Antibody swaps at the surface of a nucleotide pyrophosphohydrolase

The target is a nucleotide pyrophosphohydrolase, or one domain of it: MESLNKILDTSFVAGLARDPKDVALKVGEESGELQSAILYNETMENVVNETSDIIISSVDCAFLYYRNKGFITKENFISLLEDSISKKVDKWYKKYVEDLE

The starting binder is an antibody Fv: VH: DVQLQESGPGLVKPSQSLSLTCSVTGYSITSGYYLSWIRQFPGNKLEWMGYIYSDGTKKFNPSLKSRFSITRDTSKNQFFLKLNSVTTEDTATYYCTRISEDESGLAFWGQGTSVTVSS VL: DIQLTQTTSSLSASLGDRVTISCRASQDILKLLNWYQQKPDGTVKLLIYYASRLASGVPSRFTASGSGRDYSLAISNLEQEDIATYFCQQGLQLPATFGGGTKLEIK

Computed backbone of the complex, before any changes:
């Protein structure tokens, strides 16, 4: 996923001398901004931008966390995250299909 | 053409300090890298000793306690290992390694340098 | 610390054979498992990352699989250049740790 690669390359360059707790708080802030955008019926552009900010900050947070706890390279983390997303989407799809039958 | 080359004394007496140099050619050590030391004991066991990341963050194997440090000299494109208070159990082949942002693991290893700790 | 066990320390096989090398972790490592090849001259090469993905330039006769605690590396159609010691390594938790190695010799 090209966008995921760009996020992780930027997180890699930003370095390890950042506290994952601070990035996690940023994720909360971006989540609140999306909620505000929906509640106040803001533009489609604002909604997309806040969605993007959540994705970027969440991926940066997780990569930073794994790099602080382990010895994780970008390609290993991409693989881990892609597998996790795939499994969770499959689970979600099954639930929807089974509820319709 | 990325190369890493370890250098330093092959023999060290117990209780002294071991100092090794990793010389890097083909890449600058100043951008987006893990610079690591790994040692291989007699009998082939590998031990990850620690790394320094390009932003100065360091992580070390707790088994080395406070004896181990990594430093670097960016003007010489070198990084260094220092291991204090050595014993015969520190006898090993020492490797330096590098990982950059485009790598999936420890893709670049030096040739290794043999160090014997003996009276 | 997460221990990696390679129960087979040495293997002997013939050219053209298929061999399998096992690695078992002391806990689930979420496929964060790499395989390395160390040639007799001491040079080390990354073969596999994320349990099953080939590193750049590695021949397709190397394959690997695993999840949870159990991982394996297979080498098909063995060639003389495959004489080496093979190590697994986990990156989930610091300190990074390695298996004890499996030495492959060709009869």
């Amino acid at each position: 996923m090209e966008s995921l690669n760009k996020i992780l390359d930027t997180s890699f360059v930003a370095g390890l001398a950042r506290d994952p707790k601070d990035v996690a708080l940023k994720v909360g802030e971006e989540s609140g901004e999306l909620q505000s955008a929906i509640l106040y019926n803001e533009t489609m552009e604002n909604v997309v931008n806040e969605t993007s900010d959540i994705i970027i900050s969440s991926v940066d947070c997780a990569f930073l966390y794994y790099r602080n706890k382990g010895f994780i390279t970008k390609e290993n983390f991409i693989s881990l995250l892609e597998d996790s997303i795939s499994k969770k989407v499959d689970k979600w799809y099954k639930k929807y299909v089974e509820d319709l039958e | 053409d990325v190369q890493l080359q370890e250098s330093g004394p092959g023999l060290v007496k117990p209780s002294q300090s071991l100092s090794l140099t990793c010389s890097v050619t083909g890449y600058s050590i100043t951008s987006g890298y893990y610079l690591s030391w790994i040692r291989q004991f007699p009998g082939n066991k590998l031990e990850w000793m620690g790394y320094i990341y390009s932003d100065g963050t360091k992580k070390f194997n707790p088994s080395l306690k406070s004896r181990f440090s990594i430093t670097r000299d960016t003007s010489k494109n070198q990084f260094f290992l220092k291991l204090n208070s050595v014993t015969t159990e520190d006898t090993a082949t020492y490797y330096c390694t590098r990982i950059s942002e485009d790598e999936s693991g420890l893709a670049f290893w030096g040739q290794g340098t043999s160090v014997t700790v003996s009276s | 610390d997460i221990q990696l066990t390679q129960t087979t320390s040495s293997l002997s096989a013939s050219l053209g054979d298929r061999v399998t090398i096992s690695c078992r972790a002391s806990q689930d490592i979420l496929k964060l498992l790499n395989w390395y090849q160390q040639k007799p001259d001491g040079t080390v090469k990354l073969l596999i990352y994320y349990a099953s993905r080939l590193a750049s330039g590695v021949p397709s006769r190397f394959t690997a699989s695993g999840s949870g605690r159990d991982y394996s590396l297979a080498i098909s159609n063995l060639e003389q250049e495959d004489i080496a010691t093979y190590f697994c390594q986990q990156g989930l938790q610091l300190p990074a740790t390695f298996g004890g190695g499996t030495k492959l010799e060709i009869k």

The site includes target F12 to A17, Y66 to T73, and a helical face running from E75 to D83. Binder residues are marked heavy or light, and numbering is sequential along each chain. All structures and outcomes here are computed rather than measured, with each effect drawn from a comparison of predicted interfaces. Every trial modifies the baseline, the best design so far.

Trial 1. Heavy Y53 lies against target F12, G15 and L16, hydrogen bonding to R67 and the F12 backbone. Light Y50 covers target S79, L80 and D83, hydrogen bonding to D83 and, through its own backbone, N76. What does heavy Y53L + light Y50E do?

Prediction: It scores far below the baseline, with no reliable pose from which to read contacts. Both rings are gone, and glutamate may repel target D83, but the effects cannot be separated.

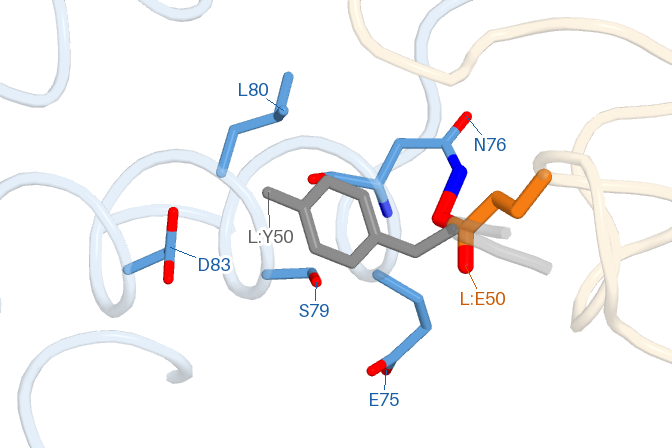
Light Y50E beside target S79, L80 and D83, with the old side chain gray, the new one orange and target residues blue. Only one of the repeated predictions is pictured each time, with dashes for its possible hydrogen bonds; some don't hold up in repeat predictions, and the text doesn't count them.

Trial 2. Heavy T57 touches target L16, while light Y50 rests on the helical face. How does heavy T57S + light Y50Q fare?

Prediction: It comes out far behind, and its placement is uncertain. Neither swap adds charge, so the likely cost is lost packing from the tyrosine ring, the threonine methyl group or both.

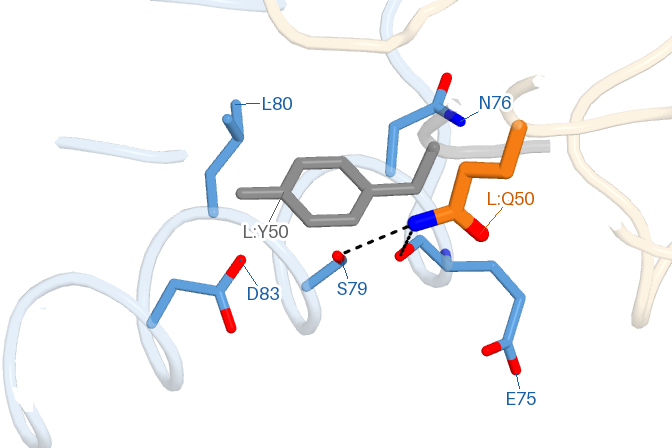
Light Y50Q near target N76, S79, L80 and D83.

Trial 3. Heavy K59 hydrogen bonds to the backbone of target N68, and heavy I99 contacts target F71 and T73. What follows from heavy K59R + heavy I99G?

Prediction: Predicted affinity decreases sharply, and no dependable pose emerges. Glycine may leave a gap beside target F71, while arginine keeps the charge but may not fit where lysine does.

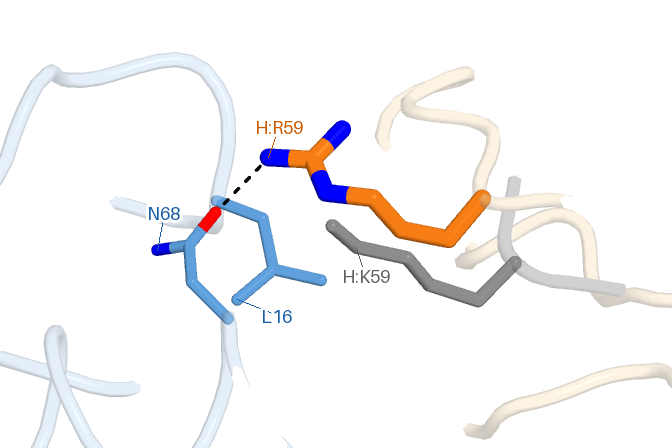
Heavy K59R with target L16 and N68.

Trial 4. Light Y49, a framework residue, leans on target E75. What is the effect of light Y49E?

Prediction: This swap alone is computed to be strongly unfavorable. The new contacts are uncertain, but replacing a ring with a carboxylate beside target E75 probably trades packing for repulsion.

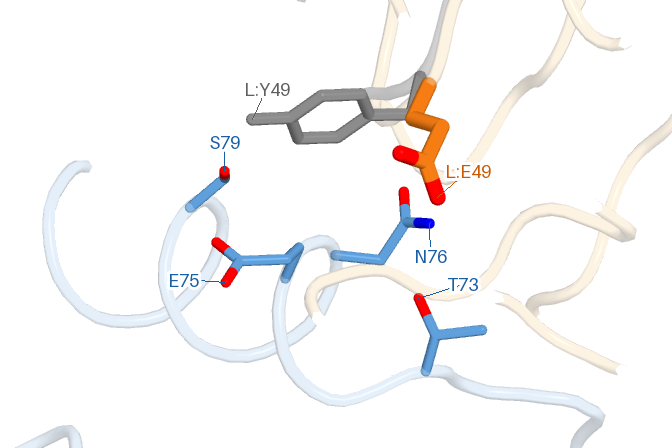
Light Y49E, laid onto the baseline pose, near target T73, E75, N76 and S79.

Trial 5. Heavy D55 touches target G15 and hydrogen bonds to the backbone of L16 and A17. Light G91 shares a backbone hydrogen bond with target F71. What about heavy D55V + light G91S?

Prediction: The pair scores far below the baseline and cannot be placed with confidence. A valine side chain cannot accept hydrogen bonds, and serine may crowd a close backbone approach. Either could matter.

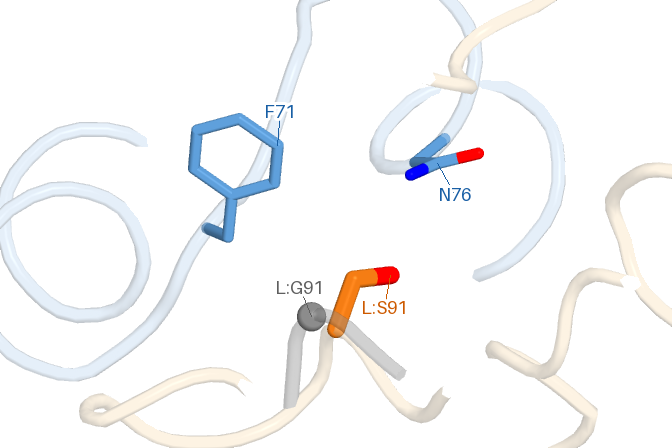
Light G91S beside target F71 and N76.

Trial 6. Heavy S104 touches target E75 and bonds through its backbone to target T73 and N76. Heavy D55 holds the target backbone at L16 and A17. How does heavy D55W + heavy S104N compare?

Prediction: It is predicted to diminish binding greatly, leaving the pose unresolved. Both side chains grow, so crowding is plausible, as is the loss of aspartate's hydrogen bonds.

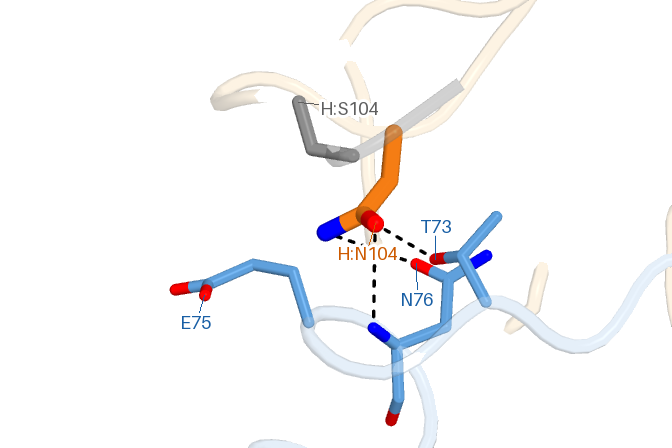
Heavy S104N with target T73, E75 and N76.

Trial 7. Light L92 only grazes target Y66, K69 and G70, and heavy K59 reaches the backbone of target N68. What does heavy K59Q + light L92T do?

Prediction: It falls far behind, without a trustworthy pose. Shorter, neutral glutamine may miss the backbone, or threonine may reshape the light loop. The faint contacts of light L92 explain little.

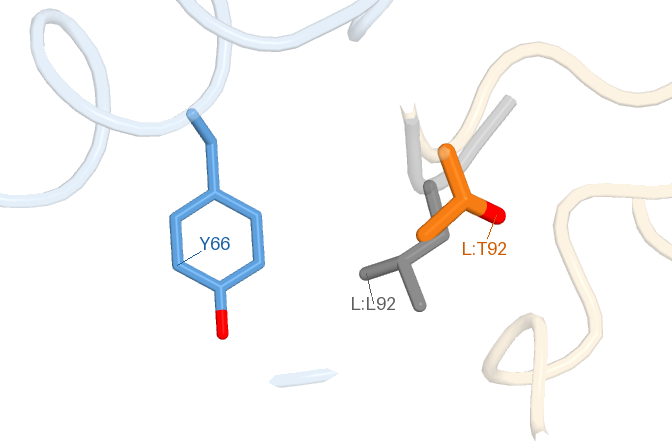
Light L92T near target Y66.

Trial 8. Light Y50 offers its hydroxyl to target D83, and light G91 meets the backbone of target F71. What happens with light Y50F + light G91V?

Prediction: The design scores below the baseline. Light F50 keeps target S79 and L80 but loses D83 and the bond to N76. Light V91 retains its backbone bond and adds packing against target F71. The lost polar contacts seem the likelier cost, although neither swap is tested alone.

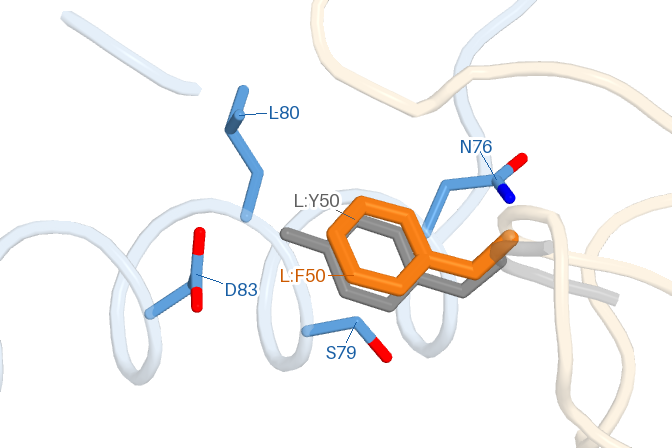
Light Y50F against target N76, S79, L80 and D83.

Trial 9. Light L94 lies along target K69, G70 and F71, sharing a backbone hydrogen bond with K69. Heavy K59 bonds to neighboring target N68. How does heavy K59N + light L94Q fare?

Prediction: Predicted affinity decreases steeply, and the contacts are uncertain. Asparagine may be too short to reach, and glutamine puts a polar group where leucine supplies nonpolar packing.

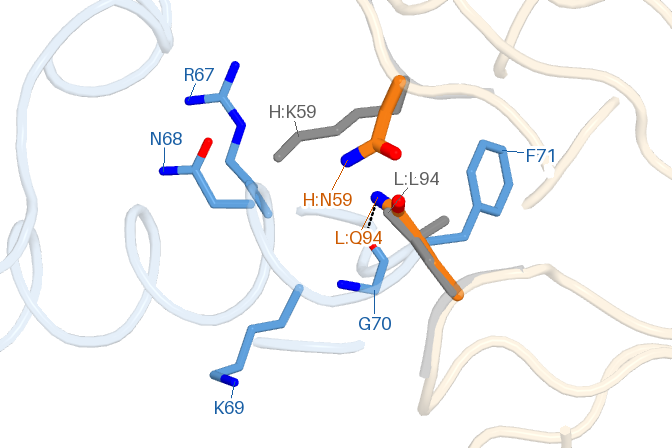
Light L94Q + heavy K59N along target R67 to F71.

Trial 10. Heavy I99 sits against target F71 and T73, while heavy A107 makes no consistent target contact. What follows from heavy I99D + heavy A107Y?

Prediction: The pair comes out ahead and becomes the baseline. Heavy D99 keeps target T73 but loses F71, and heavy Y107 has no consistent contact either. Nearby, heavy Y34 shifts from target F12 to T73, and heavy E101 loses its packing against target F12. These contacts do not readily explain the gain.

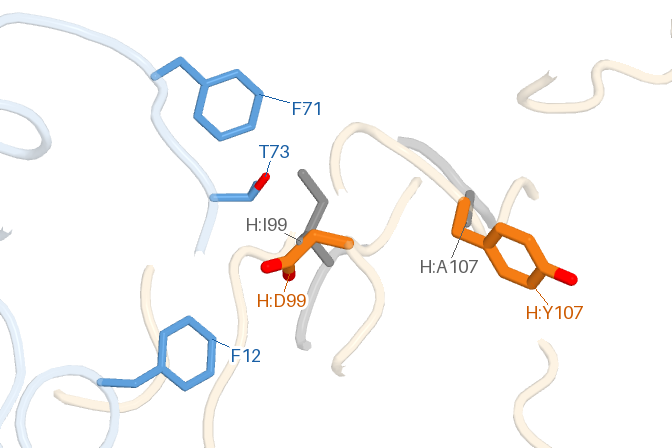
Heavy I99D + heavy A107Y with target F12, F71 and T73.

Trial 11. Heavy Y53 hydrogen bonds to target R67 and the F12 backbone, and light R53 to target S79. What does heavy Y53F + light R53K do?

Prediction: It is predicted to boost binding, and both swaps join the baseline. Heavy F53 nestles against target F12, G15, L16 and R67, while light K53 keeps the bond to target S79. Heavy Y34 regains target F12, and heavy D55 loses target G15. The ring at heavy 53 appears sufficient without its hydroxyl in this largely nonpolar patch, though either swap could supply the gain.

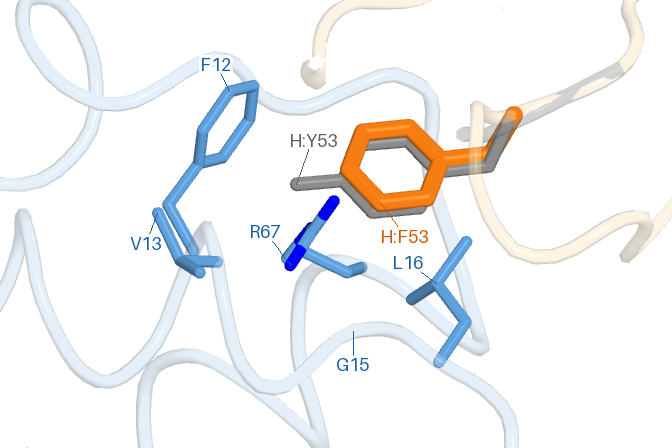
Heavy Y53F among target F12, G15, L16 and R67.

Trial 12. Heavy F53 now occupies that patch, and light L94 lines target K69 to F71. What about heavy F53G + light L94F?

Prediction: It scores far below the baseline, with no settled pose. Glycine removes the ring's packing surface, and phenylalanine may be too bulky for the leucine's place.

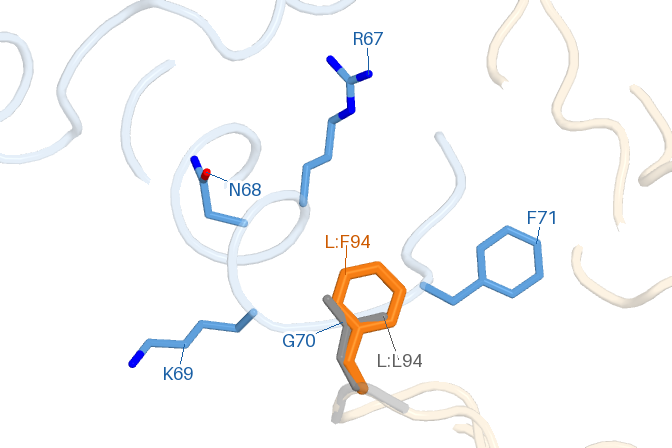
Light L94F beside target K69, G70 and F71.

Trial 13. Heavy D55 bonds to the backbone of target L16 and A17, and light A96 touches target F71. How does heavy D55N + light A96W compare?

Prediction: The pair is computed to be highly unfavorable, and its placement is unreliable. Neutral asparagine may hold backbone NH groups less well, while tryptophan may take the room that target F71 needs.

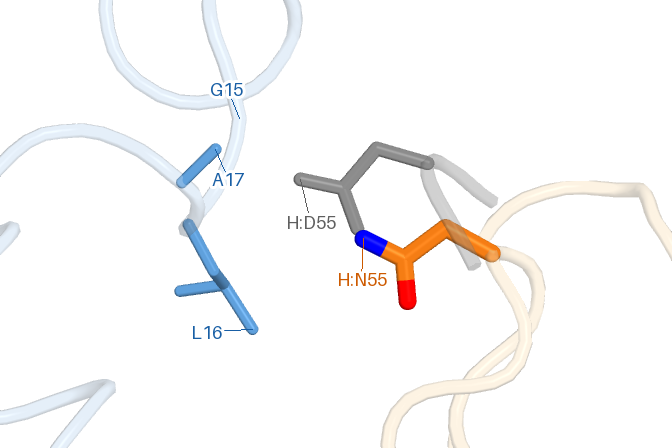
Heavy D55N near target G15, L16 and A17.

Trial 14. Heavy F53 contacts target F12, G15, L16 and R67. What is the effect of heavy F53K?

Prediction: Predicted affinity decreases greatly, and no clear pose remains. This single swap ties the loss to heavy 53. Lysine probably lacks the flat surface the patch favors, and brings positive charge near target R67.

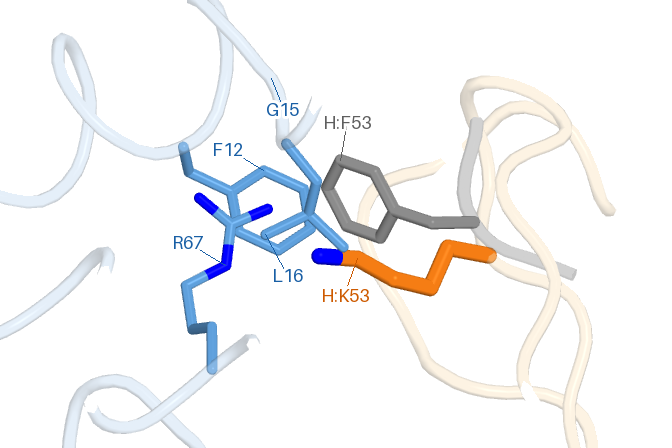
Heavy F53K with target F12, G15, L16 and R67.

Trial 15. Light L94 touches target K69, G70 and F71. What happens with light L94I?

Prediction: It scores about level with the baseline, which keeps leucine. Light I94 preserves the backbone bond to target K69 and the packing against K69 and G70, but loses F71. That particular contact seems dispensable when a similar nonpolar side chain fills the space.

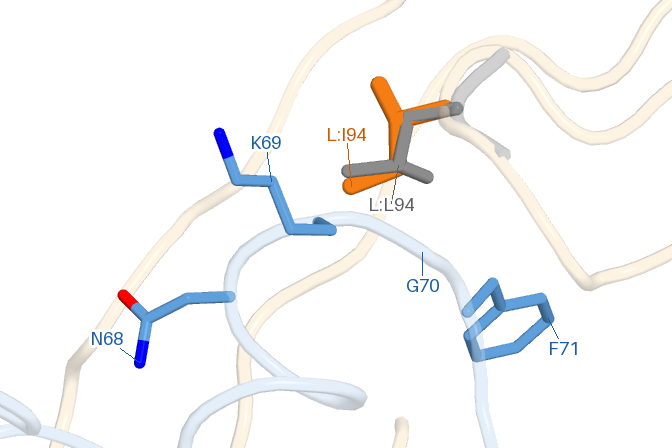
Light L94I along target N68 to F71.

Trial 16. Heavy F53 covers the patch around target F12, and light Y50 spans target N76, S79, L80 and D83. How does heavy F53L + light Y50P fare?

Prediction: It comes out far behind, with no dependable contacts to inspect. As in trial 1, both rings disappear, and proline may also distort the backbone that bonds to target N76.

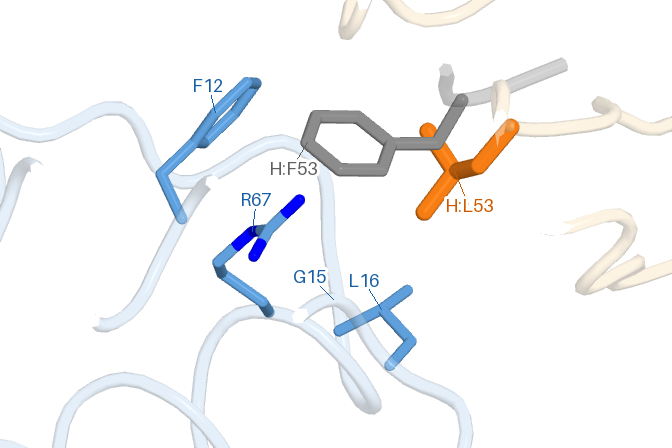
Heavy F53L near target F12, G15, L16 and R67.

Trial 17. Heavy D99 touches target T73. What does heavy D99I, a return to the starting residue, do?

Prediction: The swap is computed to be favorable and is kept. Heavy I99 reaches target F71 as well as T73. Heavy Y34 exchanges target I72 and T73 for L16, heavy E101 regains target F12, and light L32 adds target Y66. Isoleucine probably suits the target F71 ring better than a carboxylate does. This suggests that heavy A107Y drives the gain in trial 10, although it is never tested alone.

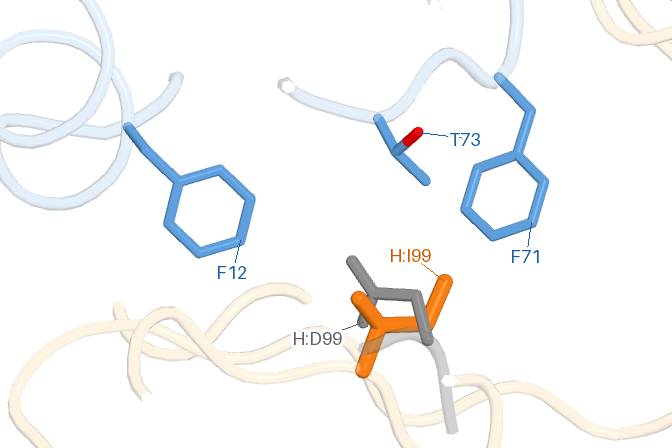
Heavy D99I with target F12, F71 and T73.

The best design overall carries heavy Y53F + heavy A107Y + light R53K and scores far above the start, with a confidently predicted interface: VH: DVQLQESGPGLVKPSQSLSLTCSVTGYSITSGYYLSWIRQFPGNKLEWMGYIFSDGTKKFNPSLKSRFSITRDTSKNQFFLKLNSVTTEDTATYYCTRISEDESGLYFWGQGTSVTVSS VL: DIQLTQTTSSLSASLGDRVTISCRASQDILKLLNWYQQKPDGTVKLLIYYASKLASGVPSRFTASGSGRDYSLAISNLEQEDIATYFCQQGLQLPATFGGGTKLEIK

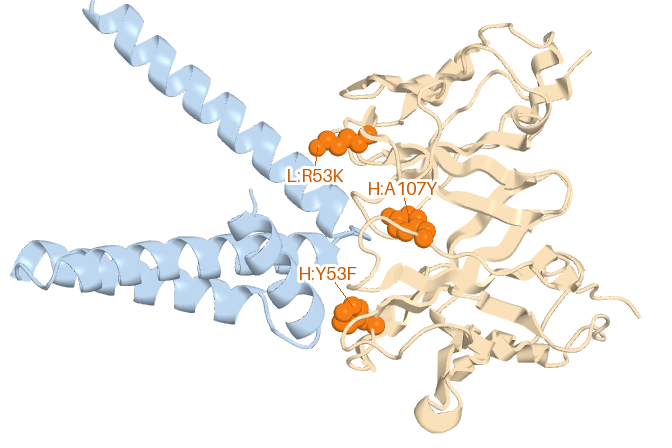
The whole final complex, with the target pale blue, the binder pale orange and side chains that differ from the start as orange spheres.

The predictions favor a binder that surrounds target F71 with aromatic and nonpolar side chains: heavy Y34, Y51 and I99, and light L94 and A96. Isoleucine serves about equally at light 94. Heavy Y107 contacts nearby target T73 in the final model, and heavy F53 supplies a ring for the patch at target F12 and L16.

Around this core, they favor hydrogen bonds to the target backbone from the side chains of heavy D55 and K59 and the backbones of light G91 and L94. The helical face suits tyrosines at light 49 and 50, with light K31 pairing with target D83 and light K53 bonding to target S79.

The clearest things to avoid are glutamate at light 49, lysine at heavy 53 and, less severely, aspartate at heavy 99. Paired swaps also argue, less directly, against replacing light Y50, heavy D55 or heavy K59, or enlarging light G91 or A96.